Side-chain replacements in a minibinder against an Hpt domain-containing protein

Target, an Hpt domain-containing protein from Flavobacteriaceae: MVKNDCFSSEIVDLSFLNEHLSFDMEQYSQMISLFLDQSKEKMVELKENVENEDFPAIKATAHFLKSSFTIMGLKSNYLLVEMETESLNGKDIEKINDLFDRVEDNYSKSIDEYKKILAAI

Starting binder, 79 residues: MKFFKKNPNYSPEAQKLLKLVENGDFSEVLEMAIEVTDDKDFLFKLAQFILRGDDMAEIYDDEMEEIVEKLVEMIEEKQ

In silico complex, binder last:
């Protein structure tokens, strides 16, 4: 079985889903594929929102990605929480750009990890 | 969704769920769902819906409405 041993890394931790939901391999494959497809579009939107300094849009898109990152076990979800909070309060665009660069870097690495998981299924 | 019309009739837990749905706090919705049911097919559908990225603030999808209504029923049964 490819439970916790295959689904944990420094970037991705699916132990929560494994422990509480116990989806079969086809269900995990469907969830990972859906996440990769939808999150790619949302990451492009977030990047554009940051470039445009569109704080309401940054808040909305980071809020969505926070939920999907949390569900899928991306350990960088706290950066999205910080982005959402900053877009509402300080609106320090230099800080928001730094947070986004870190999210983007960790997201790219997570894509590689999810692809390895899909190949092992 | 027509959750507004019966808010005083729902338990505090059901009202909390409906507020989370309204706010788009869907990871917390999933956490609540895990606490009230072991129905894996239901939890899988909920998780898939959350990942789809539809506009959850204007829930027009009959499927999402069904999922939320069923979850409210499960919470009320746990009272």
């Amino acid at each position: 079985m490819v439970k916790n041993d295959c689904f944990s890394s420094e970037i991705v931790d699916l132990s929560f889903l494994n422990e509480h939901l116990s989806f079969d391999m086809e269900q995990y494959s469907q969830m990972i594929s859906l996440f990769l497809d939808q999150s790619k579009e949302k990451m492009v939107e977030l990047k554009e929102n940051v470039e445009n300094e569109d704080f309401p849009a940054i808040k909305a898109t980071a809020h969505f990605l926070k939920s999907s990152f949390t569900i899928m076990g991306l350990k960088s979800n706290y950066l999205l929480v910080e982005m959402e909070t900053e877009s509402l309060n300080g609106k320090d665009i230099e800080k928001i750009n730094d947070l986004f660069d870190r999210v983007e870097d960790n997201y790219s690495k997570s894509i590689d990890e999810y692809k390895k998981i899909l190949a092992a299924i | 969704m027509k959750f507004f019309k019966k808010n005083p009739n729902y338990s505090p837990e059901a009202q909390k769920l409906l507020k989370l749905v309204e706010n788009g706090d869907f990871s917390e919705v999933l956490e609540m769902a895990i606490e009230v049911t072991d129905d894996k097919d239901f939890l899988f559908k909920l998780a898939q819906f959350i990942l789809r990225g539809d506009d959850m603030a204007e829930i027009y999808d009959d499927e999402m409405e069904e999922i939320v209504e069923k979850l409210v029923e499960m919470i009320e049964e746990k009272q």

The site is mostly helical. The binder's second helix lies against target Phe16, His20, Leu21, Ser67, Thr70 and Ile71, while its third reaches a largely nonpolar surface including target Phe23, Met31, Leu34, Phe35 and Met72. Binder Asn23, Gly24 and Asp25 hydrogen-bond to target His63.

All structures, and all judgments of whether binding rises, falls or holds, are computed rather than measured. Each mutant is built on and compared with the parent sequence, the best design up to that point. Replacements are always in the binder.

1. Ile34→Arg + Lys40→Asp + Ala47→Lys. Ile34 rests on target Phe16, His20 and Leu21, Lys40 grazes target Leu21, Ser22 and Phe23, and Ala47 meets target Met31. The mutant is a predicted regression from the parent sequence. Arg34 and Lys47 both form salt bridges with target Glu19, Lys47 also hydrogen-bonds to target His20, and Asp40 lies against that histidine and target Phe23. The new polar links probably fail to repay the nonpolar packing lost at binder positions 34 and 43.

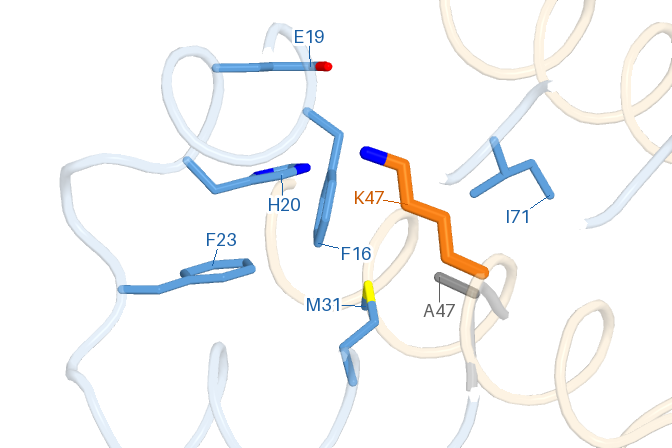
Ala47→Lys near target Glu19, His20 and Met31, with the old side chain gray, the new one orange and target residues blue. Throughout, dashed lines are the polar contacts of just the one model drawn; some don't hold up in repeat predictions, and the text doesn't count them.

2. Ile34→Val + Glu58→Val. Ile34 touches target Phe16, His20 and Leu21; Glu58, in a loop, has no lasting target contact. With these replacements, the parent sequence is predicted to be outperformed. Val34 keeps target Phe16 and His20, and binder Leu30 gains target Phe16 and Leu21. The shorter side chain may let the helix settle closer, though Val58, still without steady contact, could contribute indirectly. Both replacements are carried forward.

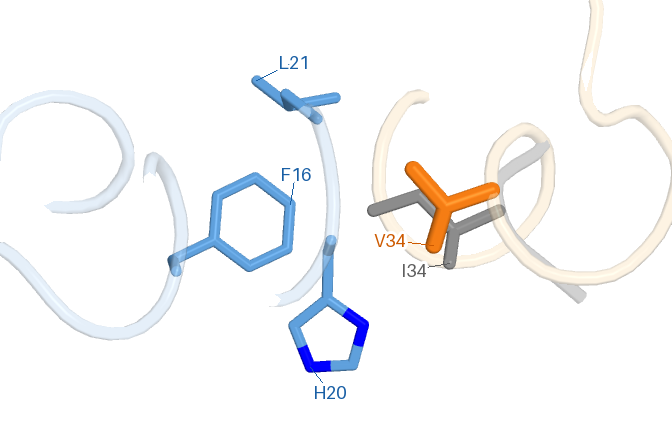
Ile34→Val beside target Phe16, His20 and Leu21.

3. Phe44→Gln + Arg52→Ile. Phe44 spans target Phe23, Gln27, Gln30 and Met31, while Arg52 only brushes target Leu34, Gln38 and Phe64. This mutant is predicted to bind worse. Gln44 hydrogen-bonds to target Gln27 but gives up target Gln30 and Met31, and Ile52 settles on target Leu34. Binder Leu30 and Leu43 lose target Leu21, and binder Asp55 nears the like-charged target Glu41. A hydrogen bond is likely a poor trade for the ring's broad coverage.

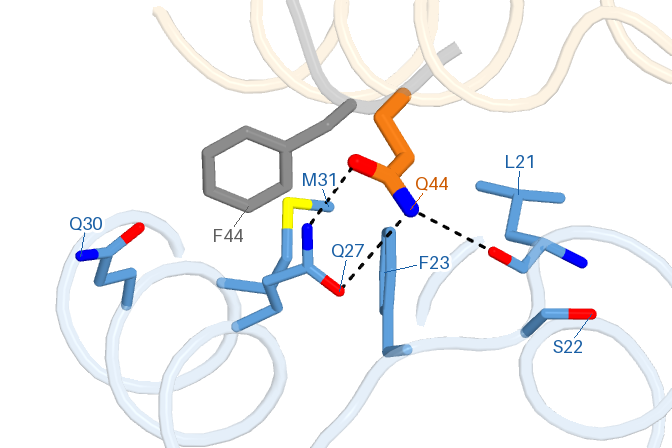
Phe44→Gln among target Phe23, Gln27, Gln30 and Met31.

4. Asp25→Thr + Phe44→Thr + Ala47→Leu. Asp25 hydrogen-bonds to target His63, Phe44 covers the patch from target Phe23 to Met31, and Ala47 now touches both of those residues. Predicted affinity is compromised. Thr25 keeps the hydrogen bond and Leu47 keeps alanine's partners, but Thr44 reaches only target Phe23. Binder Gly24 also loses its bond to target His63. Shrinking position 44 is a plausible cause, though it is not isolated.

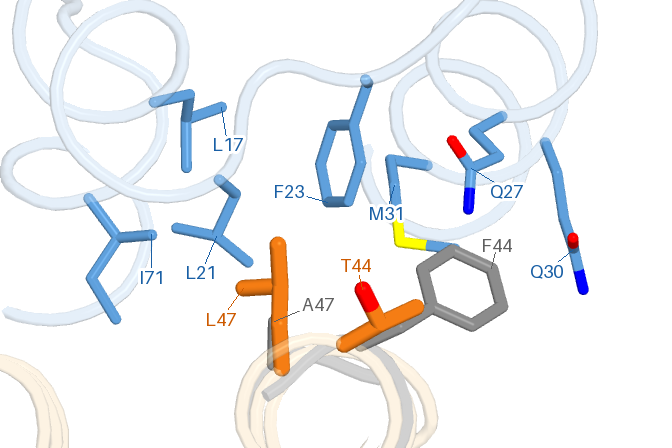
Phe44→Thr + Ala47→Leu near target Phe23, Gln27, Gln30 and Met31.

5. Ser27→Asp + Leu30→Phe + Gln48→Met. Ser27 sits against target Ser67, Thr70 and Ile71, Leu30 against target Phe16, Leu21 and Ile71, and Gln48 against target Leu34. The prediction is essentially no change, so the parent sequence stays. Asp27 forms a salt bridge with target Lys66 and a hydrogen bond with target Ser67, and Met48 spreads over target Gln30, Met31 and Leu34. Phe30, however, retains only target Phe16. Gains and losses may be cancelling.

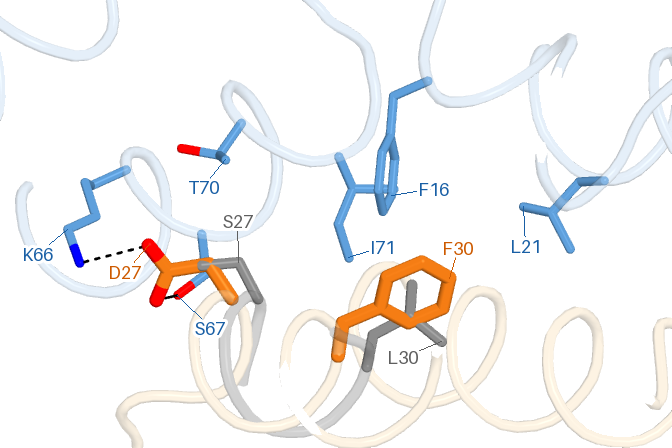
Ser27→Asp + Leu30→Phe with target Phe16, Leu21, Lys66, Ser67 and Ile71.

6. Asp25→Val + Phe44→Leu + Leu51→Arg. Asp25 bonds to target His63, Phe44 covers its patch beside target Phe23, and Leu51 nestles among target Met31, Leu34, Phe35, Ser68 and Met72. The parent sequence is expected to remain by far the better binder. The mutant cannot be placed reliably on the target, so its contacts are unknown. Burying arginine's charge in a greasy pocket should be costly, but the other replacements could share the blame.

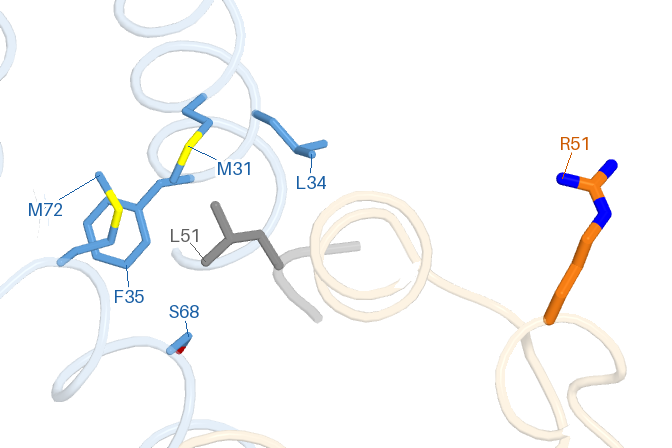
Leu51→Arg, overlaid on the earlier design's pose, among target Met31, Leu34, Phe35, Ser68 and Met72.

7. Leu43→Trp + Gly53→Ile. Leu43 leans on target Leu21, and the loop residue Gly53 lies at the fringe of target Lys42 and Phe64. The modelled interface binds worse. Trp43 merely skims target His20, binder Lys40 loses its packing with target Leu21, and Ile53 gains target Phe64. The indole may be too bulky for leucine's place, and the loop may need glycine's backbone freedom.

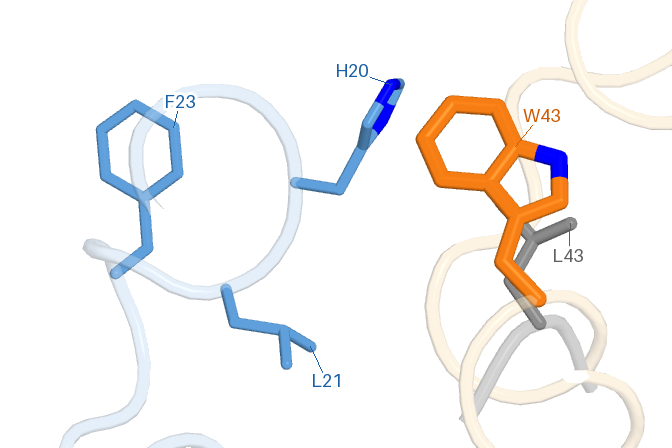
Leu43→Trp near target His20, Leu21 and Phe23.

8. Arg52→Thr + Gly53→Leu. Both old residues make only glancing contact, Arg52 with target Leu34, Gln38 and Phe64, and Gly53 with target Lys42 and Phe64. Computed affinity falls. Thr52 now rests on target Leu34 and Leu53 on target Phe64, while binder Leu30 loses target Leu21. The added local packing does not explain the result; strain from replacing the loop glycine would fit both this mutant and mutant 7.

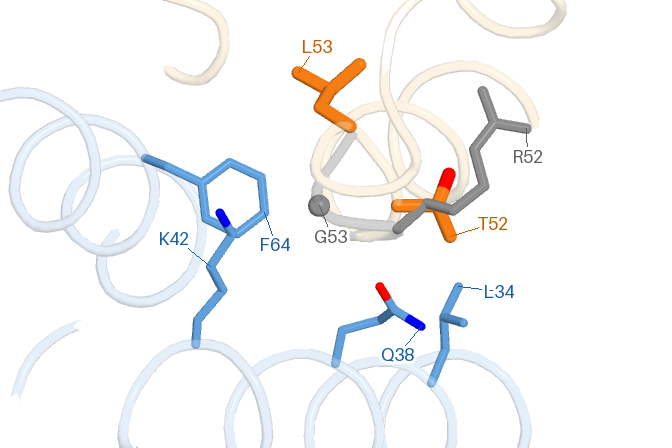
Arg52→Thr + Gly53→Leu facing target Leu34, Gln38, Lys42 and Phe64.

9. Leu30→Phe + Phe44→Tyr. Leu30 contacts target Phe16, Leu21 and Ile71; Phe44 contacts target Phe23, Gln27, Gln30 and Met31. The pair is a predicted step back from the parent sequence. Phe30 keeps leucine's partners this time. Tyr44 hydrogen-bonds to target Gln30 but leaves target Phe23, and binder Lys40 no longer packs with target Leu21. Even an added hydroxyl may pull the ring out of its favored position.

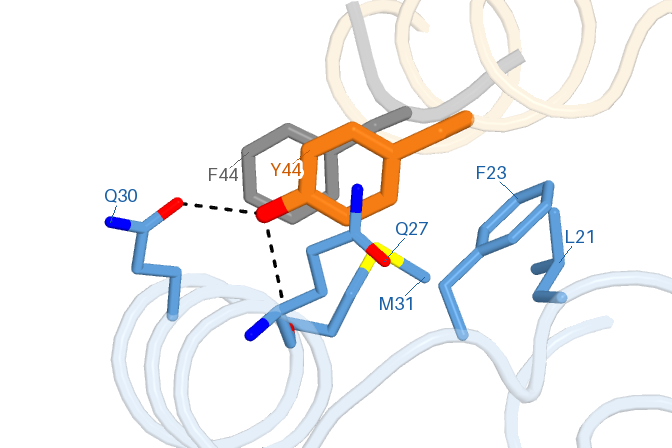
Phe44→Tyr with target Phe23, Gln27, Gln30 and Met31.

10. Asp25→Tyr + Leu43→Phe + Phe44→Met. Asp25 bonds to target His63, Leu43 meets target Leu21, and Phe44 lies across target Phe23, Gln27, Gln30 and Met31. The parent sequence is predicted to stay far ahead. Tyr25 touches target His63 without a hydrogen bond, and binder Asn23 loses its own bond there. Phe43 shifts to target His20, and Met44 trades target Phe23 and Gln30 for Leu21. Binder Ser27 gains hydrogen bonding to target Ser67, apparently too little to offset disruption at both ends of the site.

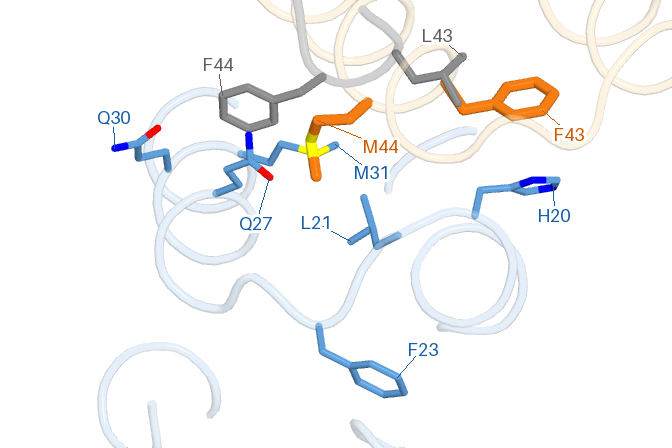
Leu43→Phe + Phe44→Met near target His20, Leu21, Phe23, Gln27 and Met31.

11. Asp25→Thr + Lys40→Arg + Leu43→Ile. Asp25 hydrogen-bonds to target His63, Lys40 touches target Leu21 and bonds to its backbone, and Leu43 rests on the same leucine. Binding is predicted to weaken. Arg40 moves its bond to the backbone of target Ser22, and Ile43 adds target Phe23, but Thr25 only grazes target Ser67. The lost histidine bond is a likely cost. Threonine kept it in mutant 4, so it seems a less dependable partner than aspartate.

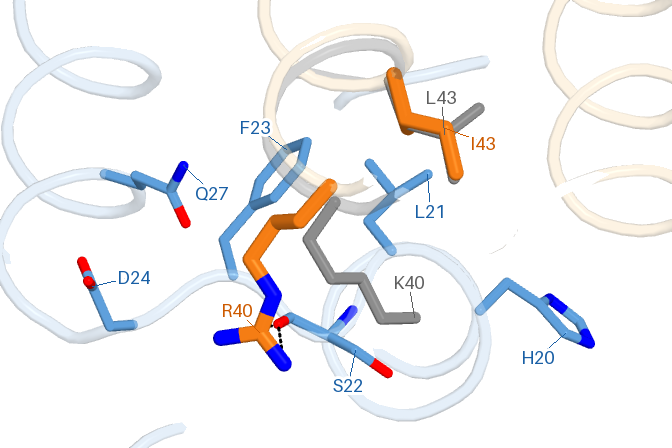
Lys40→Arg + Leu43→Ile beside target Leu21, Ser22 and Phe23.

12. Phe26→Leu + Val34→Tyr + Arg52→Lys. Phe26 skims target Ser67, Val34 sits on target Phe16 and His20, and Arg52 lightly touches target Leu34, Gln38 and Phe64. Expected affinity is reduced. Leu26 remains marginal and Lys52 lies against target Leu34. Tyr34 hydrogen-bonds to the backbone of target Leu21 but abandons target Phe16, while binder Lys40 and Leu43 lose their packing with target Leu21. As with arginine earlier, a large side chain at position 34 probably crowds its neighbors.

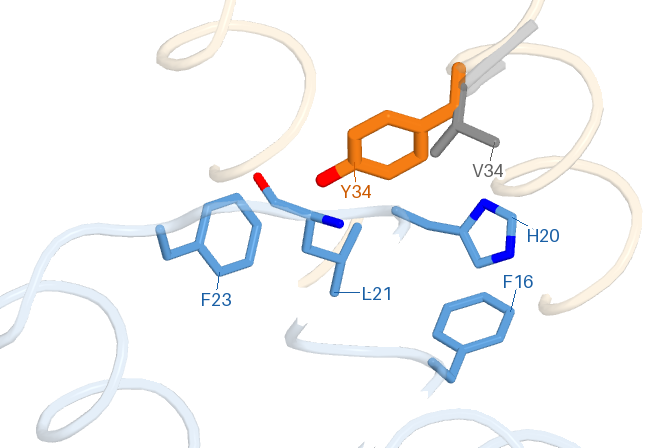
Val34→Tyr with target Phe16, His20 and Leu21.

13. Ser27→Asp + Gln48→Met + Asp62→Pro. Ser27 touches target Ser67, Thr70 and Ile71, Gln48 touches target Leu34, and Asp62, in the fourth helix, has no steady partner on the target. The mutant is a predicted improvement on the parent sequence. Asp27 again pairs with target Lys66 and hydrogen-bonds to target Ser67, and Met48 again covers target Gln30, Met31 and Leu34, although binder Leu51 loses target Phe35. Compared with mutant 5, keeping Leu30 may let these gains count, but Pro62 could also help indirectly. All three replacements are carried forward.

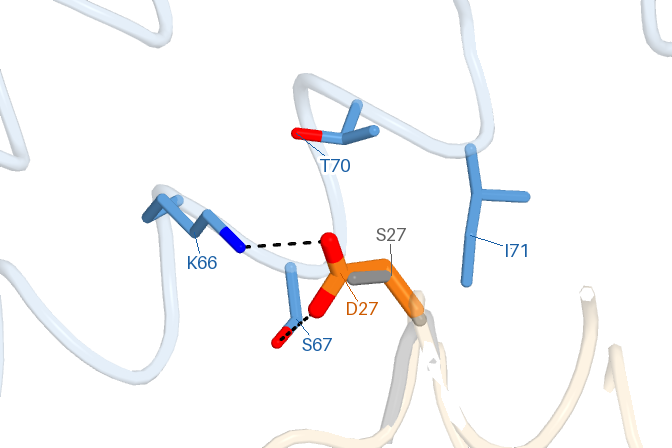
Ser27→Asp facing target Lys66, Ser67, Thr70 and Ile71.

14. Phe26→Leu + Leu30→Asp + Met48→Leu. Phe26 brushes target Ser67, Leu30 fits among target Phe16, Leu21 and Ile71, and Met48 lies along target Gln30, Met31 and Leu34. The parent sequence is expected to be much the better binder. Leu26 and Leu48 keep the old contacts, but Asp30 holds only target Ile71, and binder Glu31 and Val34 both lose target Phe16. A carboxylate in this nonpolar cluster is the likeliest cause.

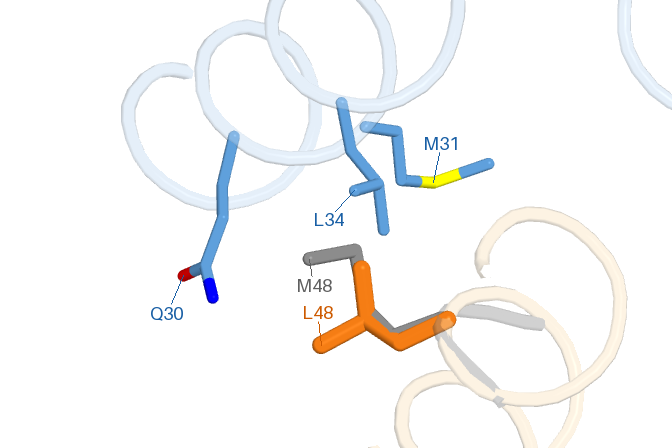
Met48→Leu against target Gln30, Met31 and Leu34.

15. Met32→Ile + Asp55→Gly. Neither Met32, in the second helix, nor Asp55, in a loop, is in steady touch with the target. This mutant is predicted to bind far worse, and no dependable bound arrangement emerges. Target contacts offer no explanation; the replacements may disturb the binder's own fold.

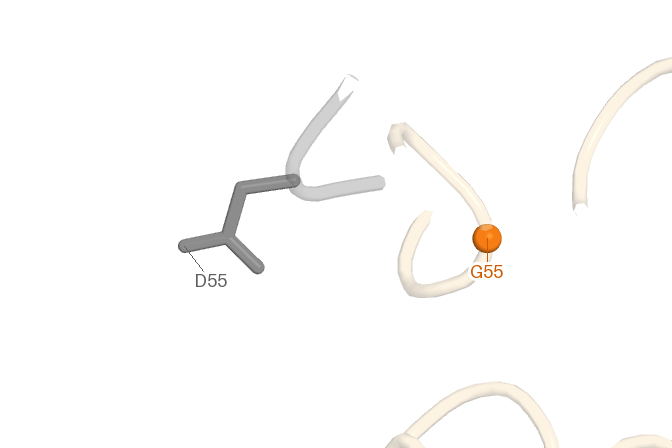
Asp55→Gly, overlaid on the earlier design's pose, with no target residue near enough to draw.

16. Phe49→Val + Met64→Phe + Ile67→Leu. These residues, in the third and fourth helices, make no lasting target contact. Predicted affinity is about unaltered, and the parent sequence stays. The new side chains also stay clear of the target. Binder Arg52 gains a backbone hydrogen bond to target Gln38 and binder Asp54 a salt bridge with target Lys42, while binder Leu30 loses target Leu21 and binder Ile50 loses target Ile71. These indirect shifts may balance out.

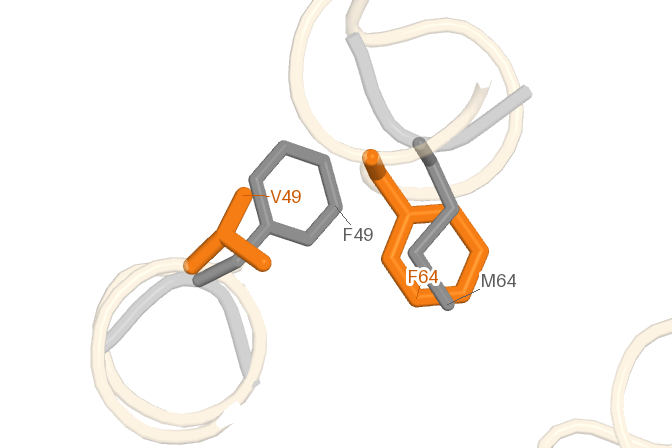
Phe49→Val + Met64→Phe, with no target residue near enough to draw.

17. Gly24→Gln + Asp25→Phe + Arg52→Glu. Gly24, through its backbone, and Asp25 hydrogen-bond to target His63, and Arg52 now rests on target Leu34. The mutant is a large predicted regression. Gln24 keeps the backbone bond, but Phe25 merely lies against the histidine and binder Asn23 loses its bond. Glu52 hardly reaches target Leu34 and Gln38, and binder Val34 and Leu43 lose target Phe16 and Leu21, respectively. As in mutant 10, a ring at position 25 probably unsettles the polar anchor.

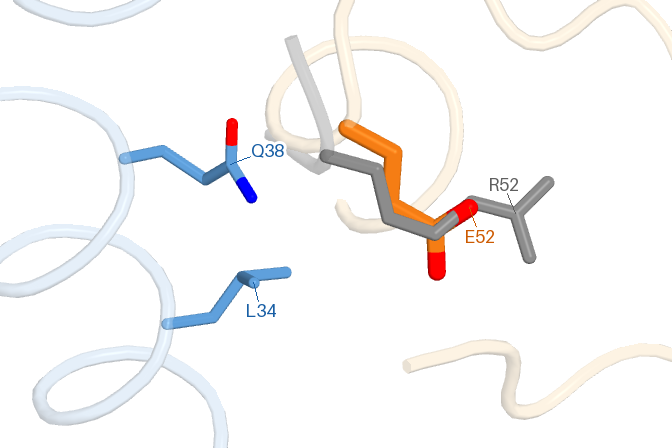
Arg52→Glu near target Leu34 and Gln38.

The best design overall is mutant 13, carrying Ser27→Asp + Ile34→Val + Gln48→Met + Glu58→Val + Asp62→Pro. It is predicted to bind far better than the starting binder, with a confidently modelled interface.

Final binder: MKFFKKNPNYSPEAQKLLKLVENGDFDEVLEMAVEVTDDKDFLFKLAMFILRGDDMAVIYDPEMEEIVEKLVEMIEEKQ

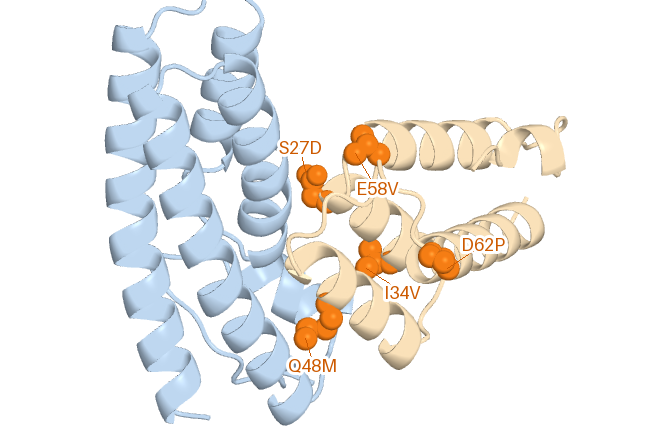
The final complex, target pale blue and binder pale orange, with side chains that differ from the start as orange spheres.

Since every mutant combines replacements, preferences at single positions are inferences. The predictions favor a nonpolar center made of binder Leu30 and a compact Val34 at target Phe16, Leu43 at target Leu21, Phe44 beside target Phe23, a flexible Met48 across target Gln30, Met31 and Leu34, and Leu51 in the pocket by target Met72. At the edge they favor polar partners: the backbone of binder Asn23 and Gly24 and the side chain of Asp25 for target His63, and Asp27 for target Lys66 and Ser67.

They disfavor charge at binder positions 30, 47 and 51, large side chains at 34, aromatic rings at 25 and 43, and every replacement tried for Phe44, Arg52 or Gly53. New polar bonds that come at the expense of central packing are not rewarded, and even positions away from the target, such as binder Met32 and Asp55 together, call for caution.